An asparagine on a strand of bovine suppressor of cytokine signaling 2 marked the site: the starting nanobody's CDR3 paired with its backbone and laid a tyrosine against it. All structures and binding outcomes described here were computed, and none was measured experimentally.

Target sequence: MTLRCLESSGNGAEGAQSQWGTAGSAEEPSPEAARLAKALRELSHTGWYWGSMTVNEAKEKLKEAPEGTFLIRDSSHSDYLLTISVKTSAGPTNLRIEYQDGKFRLDSIICVKSKLKQFDSVVHLIDYYVQMCKDKRTGPEAPRNGTVHLYLTKPLYTSAPPLQHLCRLTINKCTSTVWGLPLPTRLKDYLEEYKFQV

Starting nanobody: QWQLVESGGGLVQAGGSLRLSCTASGRTSRYIAAGWYRQTAGNEREWVAFIDYRDDTDYADSVKGRFTISRDNAKNTVYLQMNSLKPEDTAVYYCARAYIDDDDGYLKTYWGQGTPVTVSS

A model of the two together, with the target as the first chain:
Amino acid sequence: MTLRCLESSGNGAEGAQSQWGTAGSAEEPSPEAARLAKALRELSHTGWYWGSMTVNEAKEKLKEAPEGTFLIRDSSHSDYLLTISVKTSAGPTNLRIEYQDGKFRLDSIICVKSKLKQFDSVVHLIDYYVQMCKDKRTGPEAPRNGTVHLYLTKPLYTSAPPLQHLCRLTINKCTSTVWGLPLPTRLKDYLEEYKFQV
Amino acid sequence: QWQLVESGGGLVQAGGSLRLSCTASGRTSRYIAAGWYRQTAGNEREWVAFIDYRDDTDYADSVKGRFTISRDNAKNTVYLQMNSLKPEDTAVYYCARAYIDDDDGYLKTYWGQGTPVTVSS
């Protein structure tokens, strides 16, 4: 299933007189569906979502990249939506991102899956692990639940990110709130659209 | 294809020592990490120890200073040296190993079948 399929499945997923399709304007999306749609929009704004990319294409893109370089792509496996591809010291490696019960989590490497940290947003999940890698892996919140923590540093962009976006990332690293900044309303709106540091 | 053979369990008195072994048949070149887990009746498996391809290790608080994980790449074997054993260490111990699959490039984990350890008081 692609991101486009997720966006459209609410119309016909049940195929019945669901509130969404039958009552015209009466259907209300669930809070989980709204969070998923927001998470997928955030992913599309990252510049490092590569969409339909094969395992071999990801390997080639990461072959000469520095360790920790990563990208997000559609999974090649039908049971998963997304894969993170990352250059490790052992070479390019793929890890599935699981989505279950409204939450994203990394696929288990060596752990009890119930111990993995869960996120409403896949971009938040990636941002969290990148920030943890800036600290040593032995930090108290490192994956002491028996997970192997992949070293994530910088995304591989599909094309050079716009300067405005790079500025937004810098601002996000310095502050968690835009309402106190002396900026025009349009810039505040732009900053509110993407609040991650990667 | 991949099989993990665990050994070294058994009955031991409190204060004693055991060494668990976990040998993988076949693949050695794409090793990423290994870990030991344990499970008591009626409870979920709990993590015990971890070692990665850089030989960085980590341990659960309950076993720090008493247990040591190590590996021997030539024998494709990961060890858990358990010293100063206590009755609360009684459990079935499971080995897990992670590697990069050469065919599809995905990180994959395999589990052993478990080896019982009983620590008598």

Residues were numbered sequentially along each chain, without an antibody scheme. The asparagine, target Asn94, was hydrogen-bonded to binder Gly105 and Leu107, while the binder's framework Tyr37 lay against target Ile110 and Cys111. Each round edited the best design so far, called the reference.

In round 1, Ile100→Tyr + Gly105→Asp gave a comparable predicted binder, and the reference stayed. Binder Ile100 had rested on target Thr93, and Gly105 had bonded through its backbone to target Asn94. Neither new residue could be placed reliably, so the contacts did not explain why the added bulk and charge made so little difference.

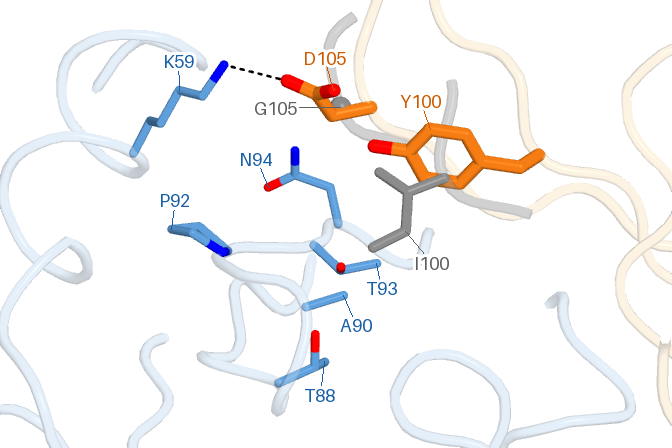
Ile100→Tyr + Gly105→Asp, with old side chains in gray, new ones in orange, and target residues including Thr93 and Asn94 in blue. In every panel, a dashed line is a polar contact in that particular model; the text counts only contacts that most of the models share.

Round 2 tried Ala96→Val + Ile100→Tyr + Tyr106→Glu, a poorer predicted binder. Binder Tyr106 had hydrogen-bonded to target Arg73 and Thr83 and lain against Asn94 and Arg96. Glutamate might suit the arginines but lacks a ring to cover that surface. This was only a possible cause, since the new pose was uncertain and the edits came together.

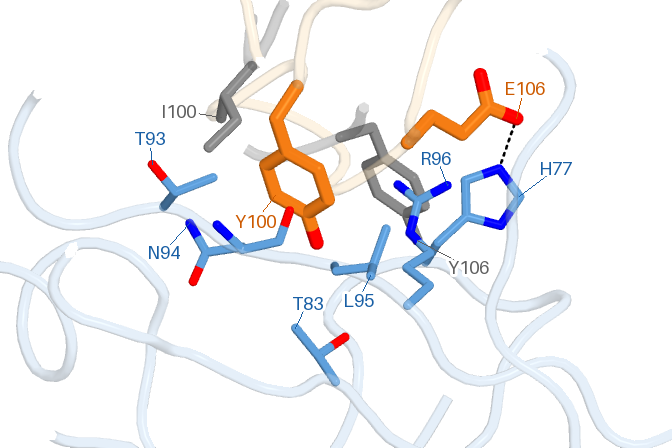
Tyr106→Glu + Ile100→Tyr, with the old binder overlaid on the new pose and target Thr83, Thr93, Asn94 and Arg96 drawn.

Ile100→Leu, alone in round 3, made a poorer predicted binder. Moving the side chain's branch point may have spoiled the fit against target Thr93, but leucine had no dependable modelled position. Tyrosine had been tolerated here in round 1, alongside another edit, so a strict need for isoleucine did not follow.

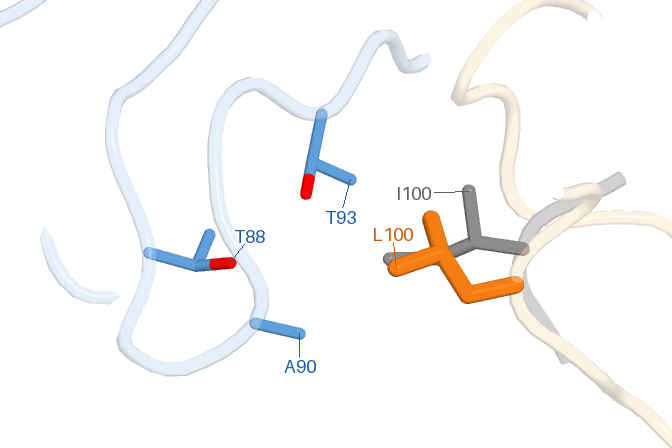
Ile100→Leu with target Thr88, Ala90 and Thr93.

With Gly35→Val + Ala96→Val in round 4, predicted binding was about unchanged, and neither edit was kept. Binder Val96 settled against target Ile110, which alanine had only grazed, while Val35 brushed target Ile110 and Gly146. However, binder Ala98 lost its own contact with Ile110, and binder Glu44 lost a hydrogen bond to target Ser114. The gains and losses may have cancelled.

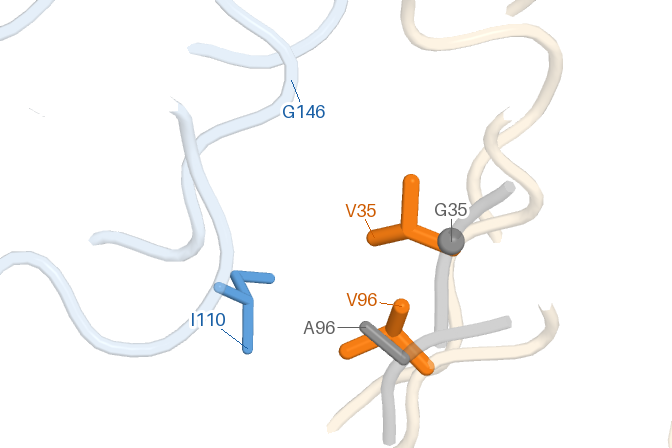
Gly35→Val + Ala96→Val with target Ile110 and Gly146.

Round 5 introduced Ala33→Arg + Tyr53→Asp, and this far better predicted binder became the reference. Binder Arg33 kept alanine's contact with target Val148 and extended to His149. Binder Asp53 retained a hydrogen bond to target Ser89, although it brought a negative charge near target Glu67. Binder Arg30, Ile32 and Arg54 also gained contacts with target Ser89, Thr88 and Tyr151, respectively. Broader engagement by CDR1 and CDR2 plausibly explained the gain, but neither edit could be credited separately.

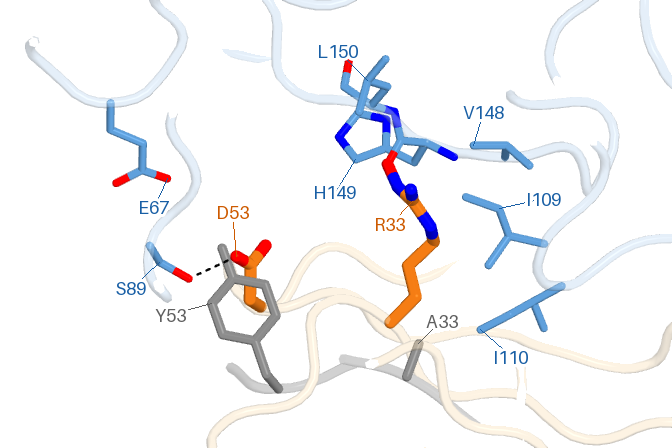
Ala33→Arg + Tyr53→Asp with target residues including Glu67, Ser89, Val148 and His149.

In round 6, Ile32→Leu produced a poorer predicted binder. Leucine met target Thr88 as isoleucine had, but its neighbors rearranged. The hydrogen bond from binder Arg30 moved from the backbone of target Ser89 to that of Ala90, and binder Arg33 and Tyr37 lost their packing against target Val148 and Ile110, respectively. Other contacts formed, leaving the cause unclear.

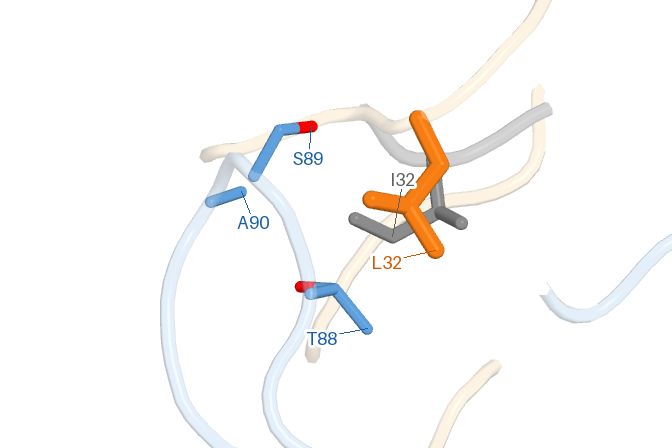
Ile32→Leu with target Thr88, Ser89 and Ala90.

Tyr31→Phe + Ile32→Leu, in round 7, was probably a poorer predicted binder and was set aside. Binder Tyr31 had no consistent target partner, and phenylalanine only skimmed target Ala90. Binder Leu32 now sat loosely beside target Thr88, Ser89 and Ala90, while binder Arg54 left target Tyr151. The apparent cost may have reflected this looser fit.

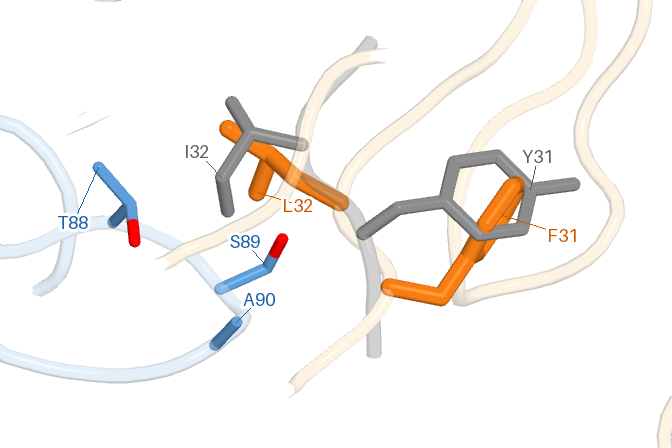
Tyr31→Phe + Ile32→Leu with target Thr88, Ser89 and Ala90.

Round 8 combined Ser29→Gly + Tyr31→Phe + Ile32→Leu into a better predicted binder, and all three edits were carried forward. The pose shifted, with binder Leu32 against target Thr88, binder Arg54 against target Ser89, and binder Asp53 no longer close to target Glu67. Only Ser29→Gly distinguished this design from that of round 7, yet neither serine nor glycine made steady contact with the target. Glycine's backbone freedom may have let CDR1 accommodate the other two edits.

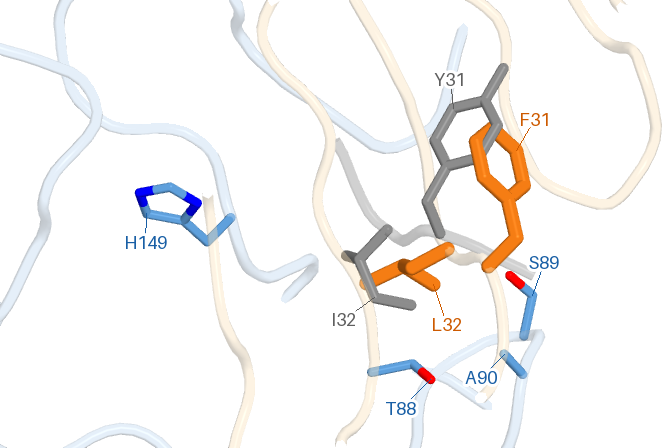
Tyr31→Phe + Ile32→Leu with target Thr88, Ser89, Ala90 and His149.

In round 9, Arg33→Ile + Phe50→Thr + Tyr106→Glu yielded a far poorer predicted binder. Binder Arg33 had hydrogen-bonded to target His149 and the Val148 backbone, which an isoleucine side chain cannot do. Binder Tyr106 had covered target Val55, Thr83, Asn94 and Arg96 and bonded to Arg73, whereas binder Phe50 had no steady partner. Disturbing two patches at once was a likely cause, although the variant could not be positioned with confidence.

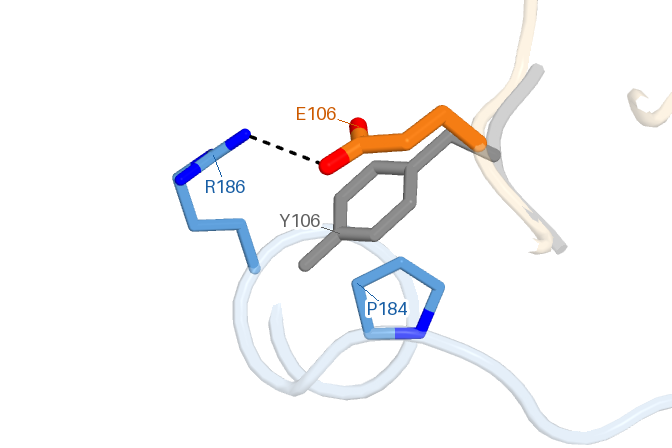
Tyr106→Glu, with the old binder overlaid on the new pose and target Pro184 and Arg186 drawn.

The round 10 design, Arg33→Gly + Asp53→Ser + Asp55→Gly, was a far poorer predicted binder. Binder Ser53 preserved the hydrogen bond to target Ser89, and position 55 had no steady contact before or after. Binder Gly33 lost arginine's hydrogen bonds and merely grazed target Thr147. As the pose moved, binder Leu32 went from target Thr88 to Val148. The contacts pointed to the missing arginine, though that edit was not isolated.

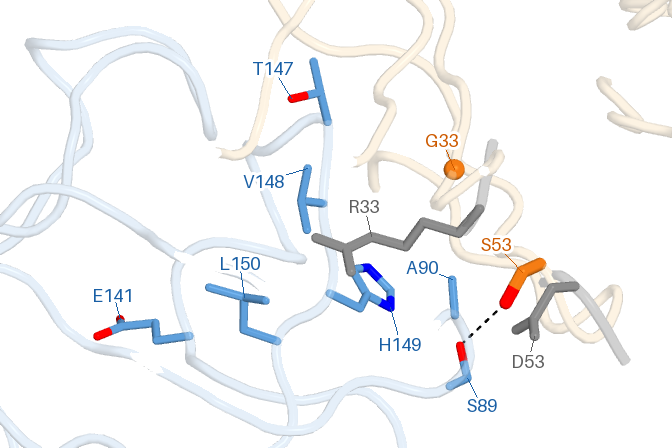
Arg33→Gly + Asp53→Ser with target residues including Ser89, Thr147, Val148 and His149.

Phe31→Val in round 11 gave a similar predicted binder, leaving the reference in place. Both side chains made only glancing contact with target Ala90, which suggested that the aromatic ring contributed little at this edge of the interface.

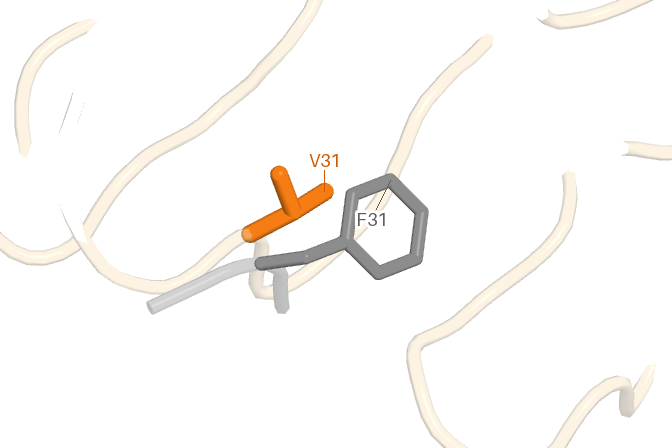
Phe31→Val, with no target residue near enough to be drawn.

Round 12 tested Arg33→Gly + Asp53→Asn + Asp56→Asn, which proved a poorer predicted binder. Binder Asn53 still bonded to target Ser89, and position 56 remained without a regular partner. As in round 10, binder Gly33 gave up the bonds to target Val148 and His149, and binder Leu32 left target Thr88 in a shifted pose. The repetition suggested that arginine helped hold CDR1 in place.

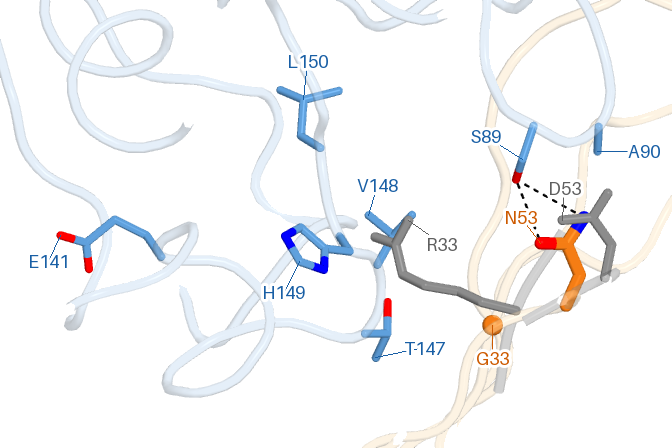
Arg33→Gly + Asp53→Asn with target residues including Ser89, Thr147, Val148 and His149.

In round 13, Asp56→Asn alone made a better predicted binder, which became the reference. Neither residue touched the target consistently, so direct contacts did not explain the gain. Elsewhere, binder Trp111 gained packing against target Val112, and binder Trp47 lost it against target Arg144. Removing a charge from the aspartate-rich CDR2 may have eased repulsion within the loop. The result implied that the loss in round 12 arose from the accompanying edits.

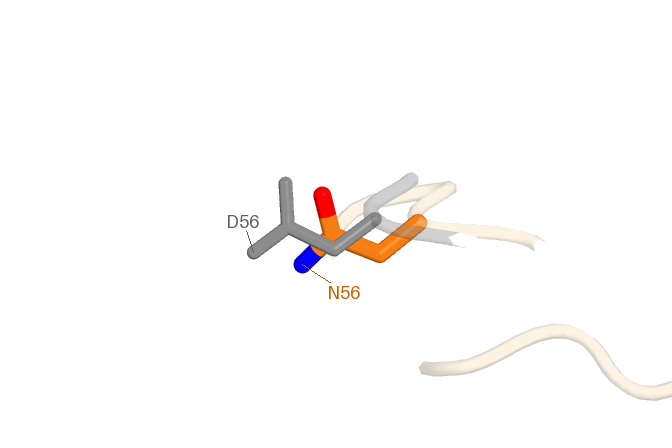
Asp56→Asn, with no target residue within drawing range.

Arg33→Gly + Asp53→Asn + Thr109→Glu, in round 14, was a far poorer predicted binder. In the reference, binder Arg33 now bonded to target Ser89, lay against Ile109 and formed a salt bridge with Glu141, all of which glycine forfeited. Binder Glu109 lost threonine's hydrogen bond to the target Ile109 backbone and bonded to target Thr147 instead, while binder Asn53 kept the bond to Ser89. The pose shifted, and binder Tyr37 and Ala96 no longer packed against target Ile110. Any of these losses could have contributed.

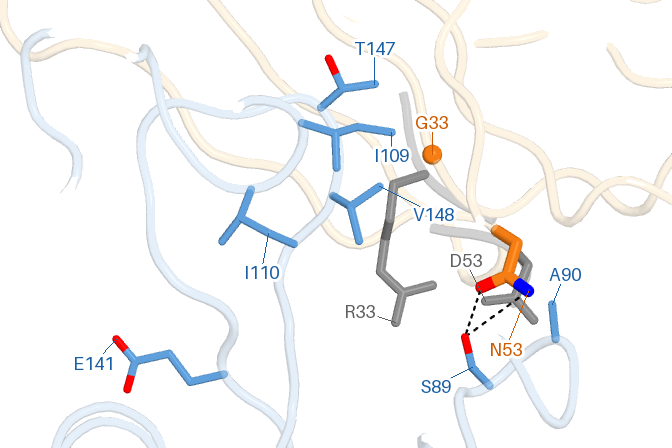
Arg33→Gly + Asp53→Asn with target residues including Ser89, Ile109, Ile110 and Glu141.

The best design overall came from round 13 and carried Ser29→Gly + Tyr31→Phe + Ile32→Leu + Ala33→Arg + Tyr53→Asp + Asp56→Asn. It was a far better predicted binder than the starting nanobody, and its interface was modelled with confidence.

Final nanobody: QWQLVESGGGLVQAGGSLRLSCTASGRTGRFLRAGWYRQTAGNEREWVAFIDDRDNTDYADSVKGRFTISRDNAKNTVYLQMNSLKPEDTAVYYCARAYIDDDDGYLKTYWGQGTPVTVSS

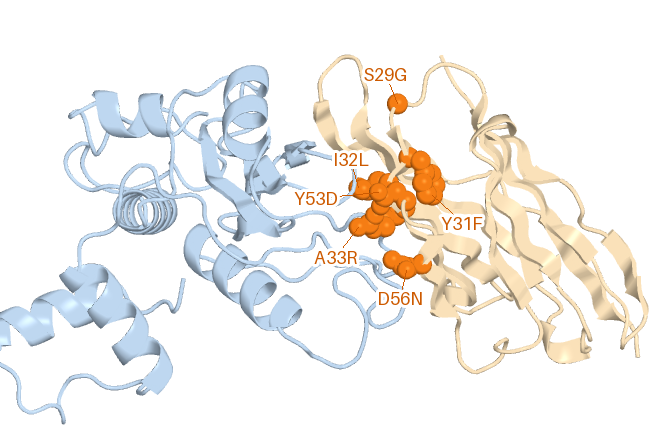
The whole final complex, with the target in pale blue, the binder in pale orange and side chains that differ from the start as orange spheres.

The predictions favored a binder whose CDR3 followed the target strand, with binder Gly105 and Leu107 bonding through their backbones to target Thr93 and Asn94. Beside them, binder Tyr106 supplied a ring for target Val55, Asn94 and Arg96 and a hydrogen bond to Arg73, and binder Ile100 covered target Ala90 and Thr93. The target's hydrophobic Ile109, Ile110 and Val112 were met by binder Tyr37, Ala96, Leu107, Thr109 and Trp111, although these roles rested mainly on modelled contacts rather than isolated edits.

In CDR1 and CDR2, the favored combination was a long, positively charged hydrogen-bond donor at binder position 33, a small polar partner for target Ser89 at 53, and an aliphatic side chain at 32 against target Thr88. Glycine at 29 helped in the presence of Phe31 and Leu32, neutral asparagine was preferred to aspartate at 56, and 31 accepted either phenylalanine or valine. The predictions disfavored leucine as a lone edit at binder position 32 or 100, and every tested combination that removed Arg33 or put glutamate at 106 or 109.